The target was a bacterial BON domain-containing protein: MQDRGERPEPGSASPGPLFEIRVRGHLGEKWSDWLGDLQVELLDSGEMVLTGRLADQAALMGLLNRLSRLNLTLLSVRQVSP

The starting antibody Fv (numbered sequentially along each chain, with H: and L: marking heavy and light residues and target residues left unprefixed) was: VH: QVQLQQSGADLVRPGASVKLSCTASGFSITYQFIHWVKQRPEQGLEWIGRIFPFDGSTKYAPKFQDKATLTADTSSNTAYLQLSSLTSEDTAVYYCGRVLYQASWGQGTTLTVSS VL: DIVMTQSQKLMSTSVGDRVSITCKASQILTGLVAWYQQKPGQSPKPLIYLVTRRYTGVPDRFTGSGSGTDFTLTINNVQSDDLADYFCLQSDQTPFTFGAGTKLELK

Co-folded model of the target and the binder:
Amino acid sequence: MQDRGERPEPGSASPGPLFEIRVRGHLGEKWSDWLGDLQVELLDSGEMVLTGRLADQAALMGLLNRLSRLNLTLLSVRQVSP
Amino acid sequence: QVQLQQSGADLVRPGASVKLSCTASGFSITYQFIHWVKQRPEQGLEWIGRIFPFDGSTKYAPKFQDKATLTADTSSNTAYLQLSSLTSEDTAVYYCGRVLYQASWGQGTTLTVSS
Amino acid sequence: DIVMTQSQKLMSTSVGDRVSITCKASQILTGLVAWYQQKPGQSPKPLIYLVTRRYTGVPDRFTGSGSGTDFTLTINNVQSDDLADYFCLQSDQTPFTFGAGTKLELK
């Protein structure tokens, strides 16, 4: 119950943090509906890296839970700073 | 040897459609976005969109929503850009590529739209 | 759409100099900023990703920096091989957008 009060206008608020999430495994279902603006790459090492902005902790945990349900092995979660 | 080999230069008439190809070697396109970019001297580089070949999902820049169609064939390791209703504004060099950790770009395809 | 502005279209330099090419975003970015080099008749060559990280094979005289809206590519000890166009790219949100480019040439 934290959404009481005025929200900043879109585009004027700081974006959520940038995350780099590394997993191992193979995709077994369609990803199109939940990727949003995330970038996905399969590296030569066999690791898959998901990179992008996530609005808050709940969005991060939601993504991690989805990856777990796909039987992808979570290798690391890292907040990336310039 | 990572390479994205693009189809050769093309000369087409206004109103036609064209399908440009981008074949990868040294990696599989299946589990990563393939991006397409348009380059004109006066307008610089413009991102057209991306495709995730595993499930065929696409995202387009609004400017290209009604101009471009991205497809991919994972069995031939090839991504495609189809441009419809061609005009002189579509005359450009078109690149396919990957961005971020393993960025690599094809050599480009020159498209000329001329009456 | 996020606009990436490279205010200097042309920069003249001498071999051995230090040059800084700037790119300003129209809104705060999270750090998905890349730099590309392009020579006439060639495709863009990746130099830097995630603001500061060099791609394999890129000399360490190329460095990236910045945060928020302000990003910089610095070339130390400029070589004649570095004379090219340089573009920034944001991939923080779609549509991805490029700067208009900065051409580096000899005095």

All structures and binding effects described here came from computation rather than measurement.

## Step 1: H:Y31R, H:Q32F, L:L50I

As a variant of the starting sequence, H:Y31R with H:Q32F and L:L50I was predicted to be a much weaker binder. H:Tyr31 in CDR-H1 had rested against Leu27, Leu42 and Met48, whereas arginine kept only Leu42. The other two positions merely grazed the target before and after, so the likeliest cost was trading an aromatic ring for a charge on a hydrophobic patch.

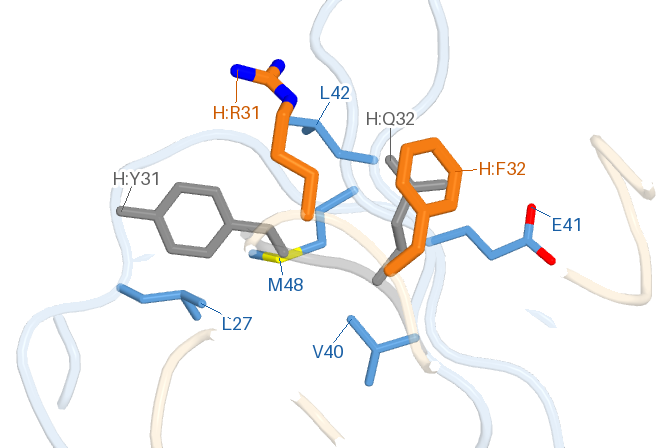
H:Y31R and H:Q32F near Leu27, Leu42 and Met48, with old side chains in gray, new ones in orange and target residues in blue. Dashes in these pictures mark polar contacts in a single prediction; the discussion ignores those that don't recur across predictions.

## Step 2: H:D55I, H:Y101G

Per the model, H:D55I with H:Y101G probably impaired recognition severely. H:Asp55 had hydrogen-bonded to the backbone of Trp31 and Ser32, while H:Tyr101 in CDR-H3 had bonded to Glu20 and Glu41 and covered Val49. The variant could not be placed reliably on the target. Losing the tyrosine side chain was a plausible cause, but the substitutions were not separated.

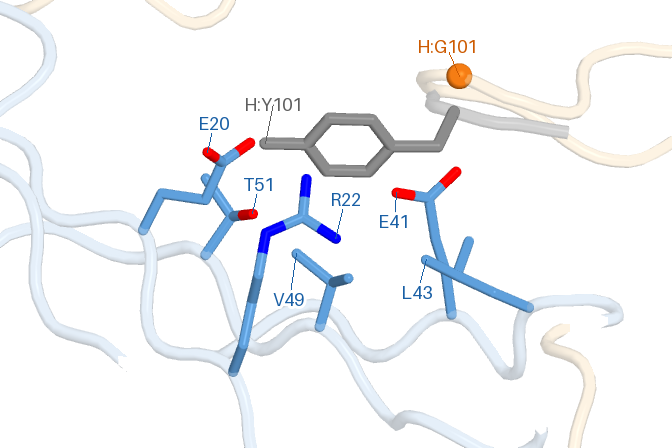
H:Y101G beside Glu20, Glu41 and Val49.

## Step 3: H:Y31V, H:Q32E

The pair H:Y31V and H:Q32E greatly weakened predicted affinity. No dependable bound structure emerged, leaving the new contacts unknown. Valine may have been too short to span the patch that H:Tyr31 covered, and glutamate could have brought a like charge close to Glu41.

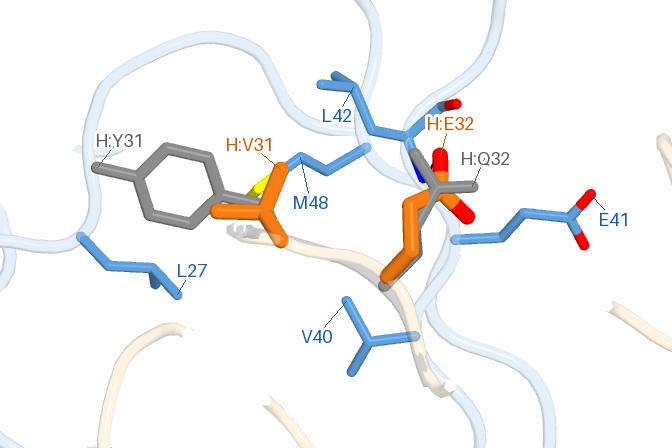
H:Y31V and H:Q32E near Leu27, Glu41, Leu42 and Met48.

## Step 4: H:F33M

H:F33M gave a stronger predicted binder, which became the parent sequence. Methionine in this CDR-H1 position touched Leu35, Gln39 and Val40, just as phenylalanine had. Elsewhere, the H:Gln102 backbone gained a hydrogen bond to Glu41, and H:Arg50 lost one to Gly36. The contacts did not clearly explain the gain, though a flexible hydrophobic chain may have fitted better than a rigid ring.

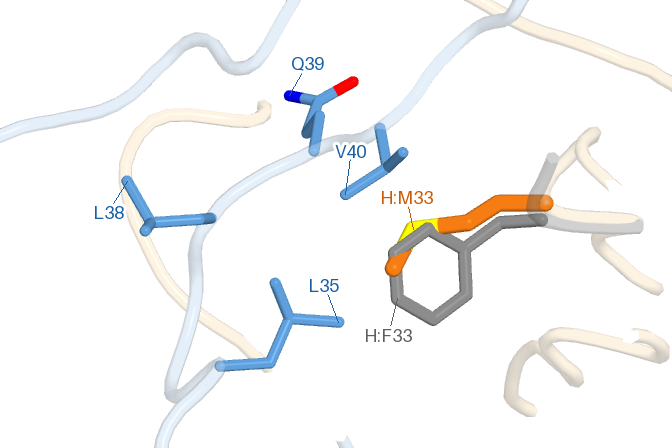
H:F33M against Leu35, Gln39 and Val40.

## Step 5: H:M33N, H:F54Y, H:S57V

According to the model, combining H:M33N, H:F54Y and H:S57V probably impaired recognition. H:Asn33 hydrogen-bonded to the Val40 backbone but gave up Leu35 and Gln39. In CDR-H2, H:Tyr54 bonded to the Leu27 backbone and left Glu29, while H:Val57 touched Asp33 instead of Ser32. The added hydrogen bonds apparently did not repay the lost packing, perhaps because polar groups must shed water to form them.

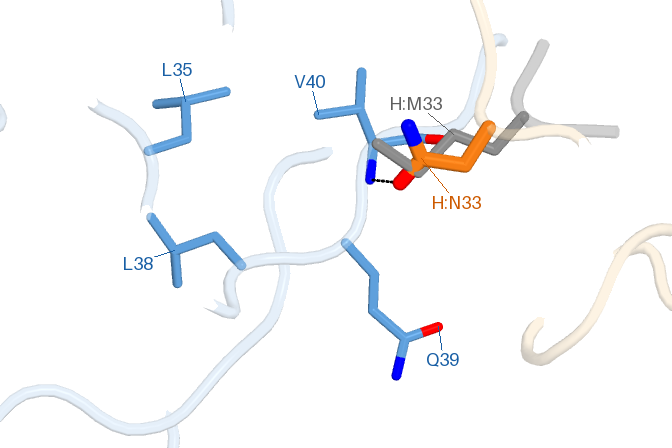
H:M33N beside Leu35, Gln39 and Val40.

## Step 6: H:Y31F, H:L100F, L:F96Y

Together, H:Y31F, H:L100F and L:F96Y lowered computed affinity. Both new phenylalanines kept their predecessors' partners. In CDR-L3, L:Tyr96 made a hydrogen bond to Gln39 where phenylalanine had simply leaned on it, while L:Ser91 lost its bonds to Gln39 and L:Thr94 its bond to Asp37. The new hydroxyl may have disturbed this polar network, although the heavy-chain substitutions could also have contributed.

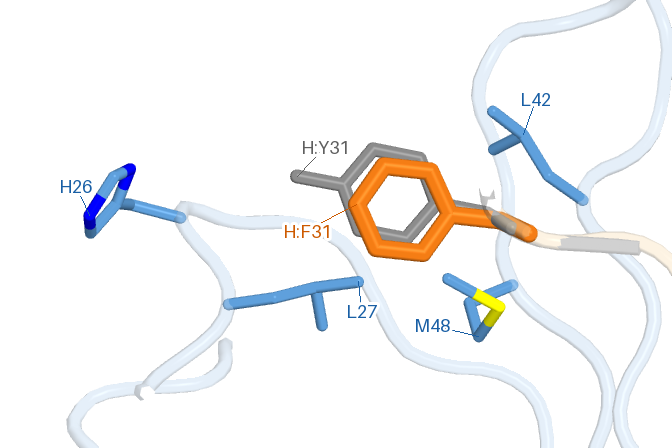
H:Y31F among His26, Leu27, Leu42 and Met48.

## Step 7: L:G31Y

As a variant of the parent sequence, L:G31Y was predicted to bind about equally well, and it was not kept. The CDR-L1 glycine had only brushed Leu18, whereas tyrosine reached Ser81 and Pro82. Extra contact with the very end of the target chain seemed to be worth little.

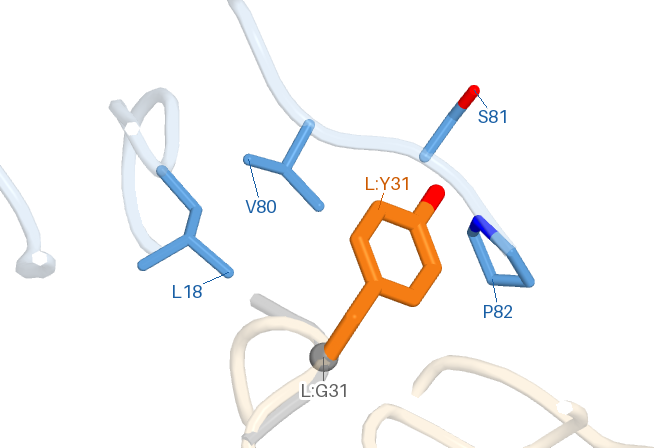
L:G31Y near Leu18, Ser81 and Pro82.

## Step 8: H:F54Y, H:Y101P

In the model, H:F54Y with H:Y101P probably damaged recognition badly. There was no trustworthy complex to inspect. Proline lacks both the phenol ring that had engaged Glu20 and Val49 and a backbone NH, and it could have reshaped CDR-H3. This echoed step 2, though again H:Tyr101 was not replaced alone.

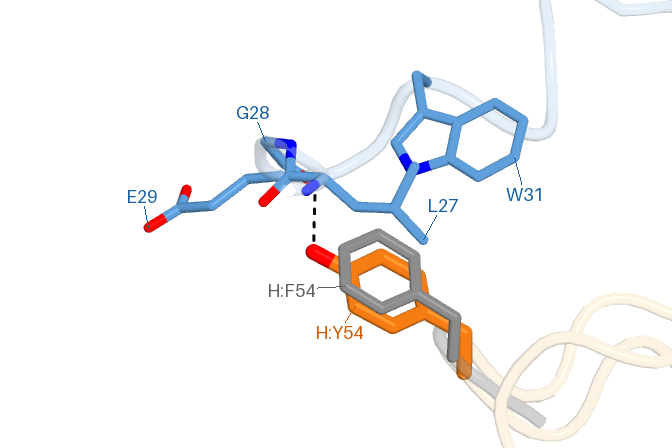
H:F54Y beside Leu27, Glu29 and Trp31.

## Step 9: H:S57V, L:L29N, L:T94R

The combination of H:S57V, L:L29N and L:T94R improved predicted affinity, and all three were carried forward. L:Arg94 replaced threonine's hydrogen bond to Asp37 with a salt bridge, a natural match for an acidic loop residue. L:Asn29 made backbone hydrogen bonds to Arg53 and Ser81, where leucine had only skimmed Pro15, and H:Val57 stayed against Ser32. The new light-chain contacts were a reasonable explanation, but none could be credited individually.

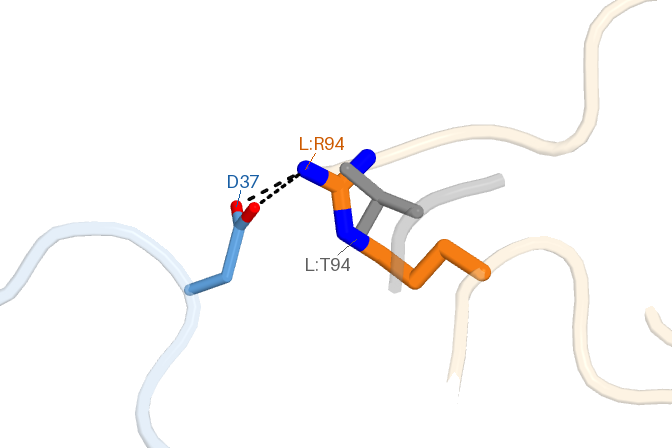
L:T94R next to Asp37.

## Step 10: H:Y31D, H:R50G, L:L32F

The variant carrying H:Y31D, H:R50G and L:L32F was a far weaker predicted binder than the new parent sequence. H:Asp31 held on to Leu42 but lost Leu27 and Met48, as arginine had in step 1. H:Gly50 gave up faint contacts with Asp37 through Gln39, and H:Met33 came away from Gln39 and Val40. L:Phe32 kept Leu18 and Thr51 and added Gly52, so the damage seemed to lie mainly with the heavy chain.

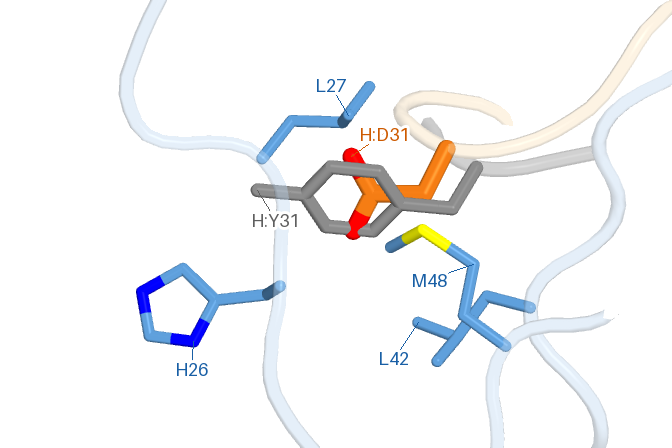
H:Y31D facing Leu27, Leu42 and Met48.

## Step 11: H:Q102Y

Per the model, H:Q102Y probably impaired recognition. This CDR-H3 glutamine had hydrogen-bonded to Glu41 and to the backbone of Leu42 and Asp44. Tyrosine kept the main-chain bond to Glu41, stayed on Leu43 and bonded further to Asp44, but lost the side-chain grip on Glu41 and the Leu42 bond. The salt bridge from H:Lys59 to Asp37 also disappeared. A slim amide that both donates and accepts hydrogen bonds likely suited this strand better.

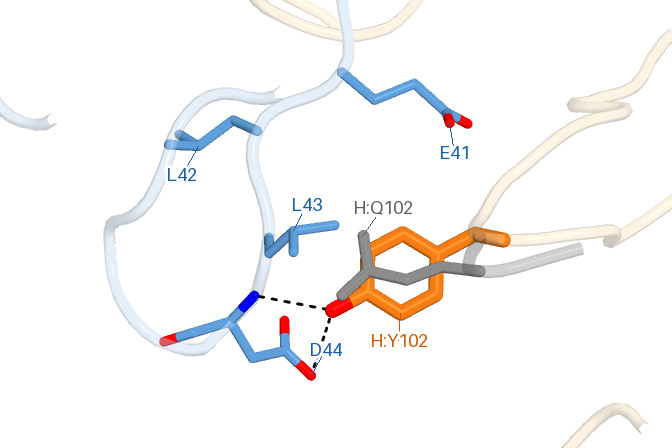
H:Q102Y along Glu41, Leu42, Leu43 and Asp44.

## Step 12: H:F54V, H:V99I

H:F54V plus H:V99I raised computed affinity, and both entered the parent sequence. H:Val54 kept Glu29 and Trp31 but released Leu27, while H:Tyr31 gained contact with Trp31 and a hydrogen bond to the Gly28 backbone. The smaller residue may have made room for that tyrosine. Neither H:Val99 nor H:Ile99 touched the target consistently, but neighbouring H:Leu100 regained Gln39, so an indirect contribution remained possible.

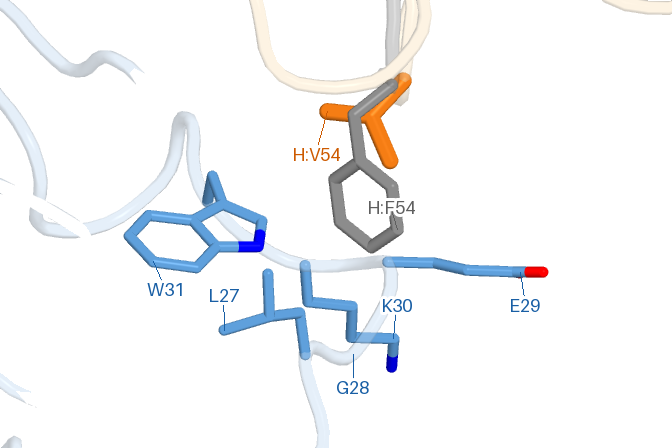
H:F54V by Leu27, Gly28, Glu29 and Trp31.

## Step 13: H:Y31W, L:R94Q, L:F96M

With H:Y31W, L:R94Q and L:F96M, the Fv was expected to be a weaker binder. Tryptophan covered the same hydrophobic residues as H:Tyr31 but lacked its hydrogen bonds to the Leu27 and Gly28 backbone. L:Gln94 lost the Asp37 salt bridge, and L:Met96 no longer rested on Gln39. Any of these losses could have mattered.

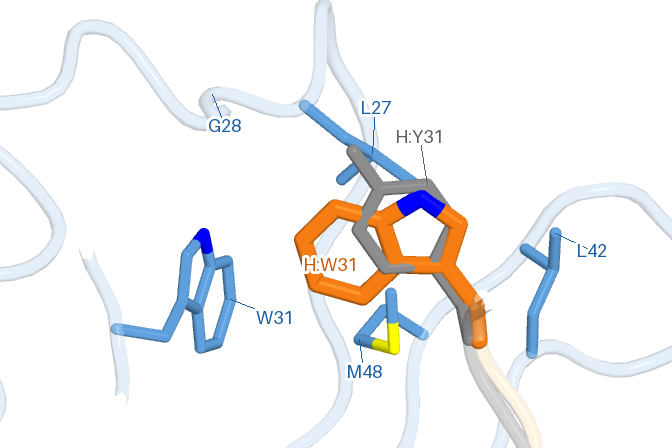
H:Y31W among Leu27, Gly28, Trp31, Leu42 and Met48.

## Step 14: L:R53L

By the model's estimate, L:R53L probably left recognition intact, and the parent sequence was retained. L:Arg53 in CDR-L2 had formed a salt bridge with Glu20 while sitting near the positive Arg22 and Arg78. Leucine made no lasting contact, so the lost attraction and the relieved repulsion may have roughly cancelled.

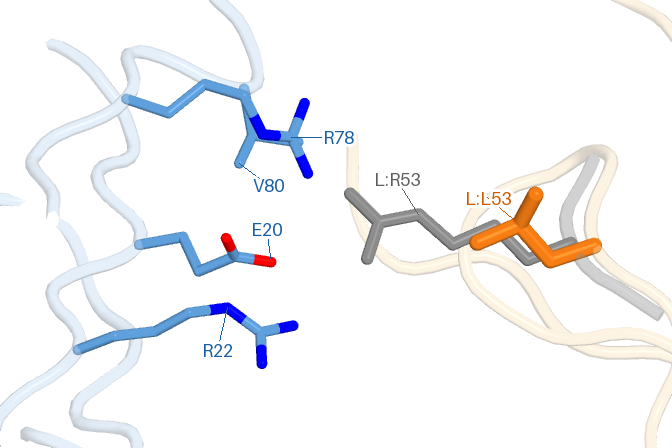
L:R53L near Glu20, Arg22 and Arg78.

## Step 15: L:Q27K

L:Q27K left predicted affinity about as it was and was not adopted. The CDR-L1 glutamine had scarcely reached Gly11, and lysine found no stable partner. The position was presumably too peripheral for the added charge to matter.

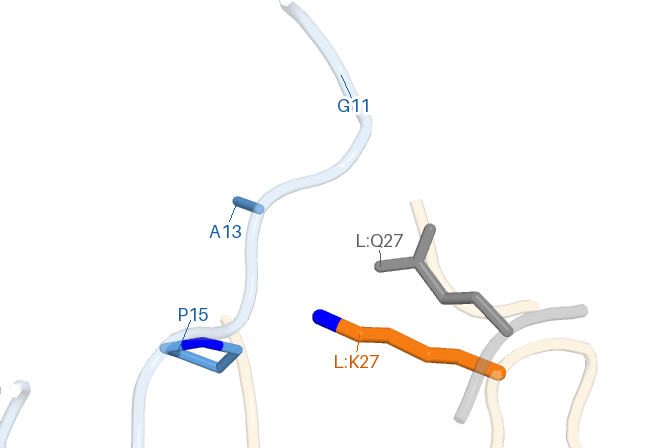
L:Q27K with Gly11, Ala13 and Pro15.

## Step 16: H:K59R

The H:K59R variant was modelled as a roughly equivalent binder, so lysine stayed. Arginine preserved the salt bridge from CDR-H2 to Asp37 and added a hydrogen bond to the Gly36 backbone. Either positive side chain appeared to serve, with no evident benefit from the extra bond.

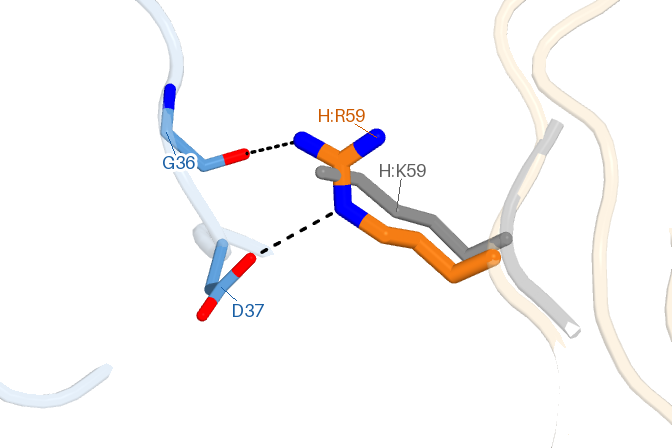
H:K59R beside Gly36 and Asp37.

## Step 17: H:F52V

The model indicated that H:F52V probably impaired recognition. H:Phe52 in CDR-H2 had spanned Trp31, Leu35 and Val40, whereas valine reached only Trp31 and Ser32. H:Tyr31 also lost its hold on Leu27 and Gly28. The large ring seemed both to fill a hydrophobic site and to support the nearby tyrosine's contacts.

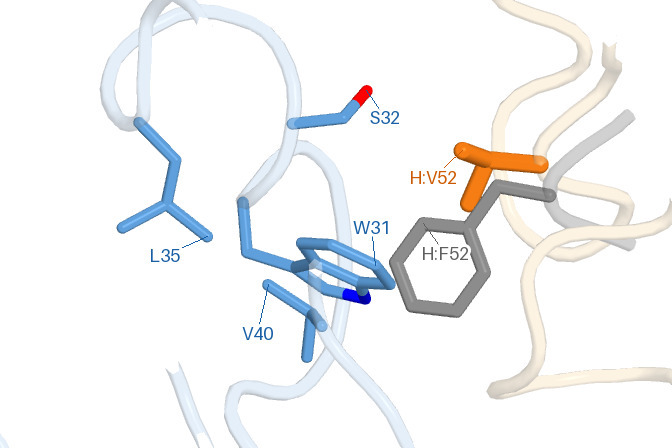
H:F52V against Trp31, Ser32, Leu35 and Val40.

## The resulting design and what the target favored

The best design was the parent sequence from step 12, predicted to bind far better than the start. It carried H:F33M, H:F54V, H:S57V, H:V99I, L:L29N and L:T94R.

Its sequence was: VH: QVQLQQSGADLVRPGASVKLSCTASGFSITYQMIHWVKQRPEQGLEWIGRIFPVDGVTKYAPKFQDKATLTADTSSNTAYLQLSSLTSEDTAVYYCGRILYQASWGQGTTLTVSS VL: DIVMTQSQKLMSTSVGDRVSITCKASQINTGLVAWYQQKPGQSPKPLIYLVTRRYTGVPDRFTGSGSGTDFTLTINNVQSDDLADYFCLQSDQRPFTFGAGTKLELK

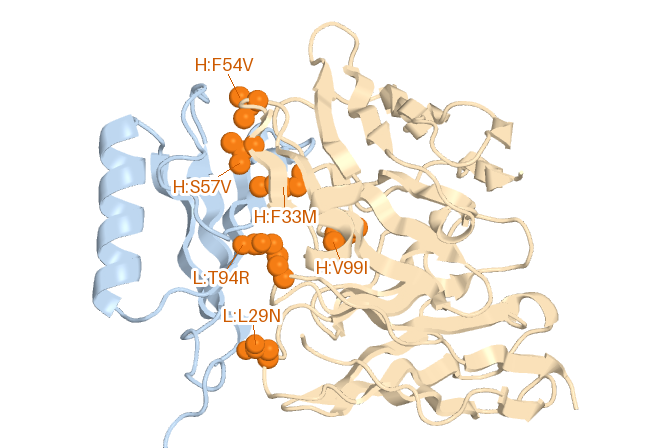
The whole final complex, with the target in pale blue, the binder in pale orange and side chains that differ from the start as orange spheres.

The predictions favored well-fitted hydrophobic cover for Leu27, Trp31, Leu35, Val40, Leu42 and Met48. Single substitutions supported a large ring at H:Phe52 and a flexible chain at H:Met33, while the small H:Val54 sufficed beside them. H:Tyr31 supplied both a ring and a hydrogen-bonding hydroxyl, and every variant replacing it fared worse, although each carried other substitutions too.

Along the Gln39 to Leu43 strand, the predictions favored the amide of H:Gln102 and, on evidence from combined substitutions only, the ring of H:Tyr101 and the pairing of L:Ser91 and L:Phe96 at Gln39. Asp37 appeared best matched by positive side chains, here H:Lys59 and L:Arg94.

They argued against charged or small residues in place of H:Tyr31, glycine or proline in place of H:Tyr101, tyrosine in place of H:Gln102, shrinking H:Phe52, and trading the packing of H:Met33 for hydrogen bonds. Extra bulk or charge aimed at the ends of the target chain brought no predicted gain.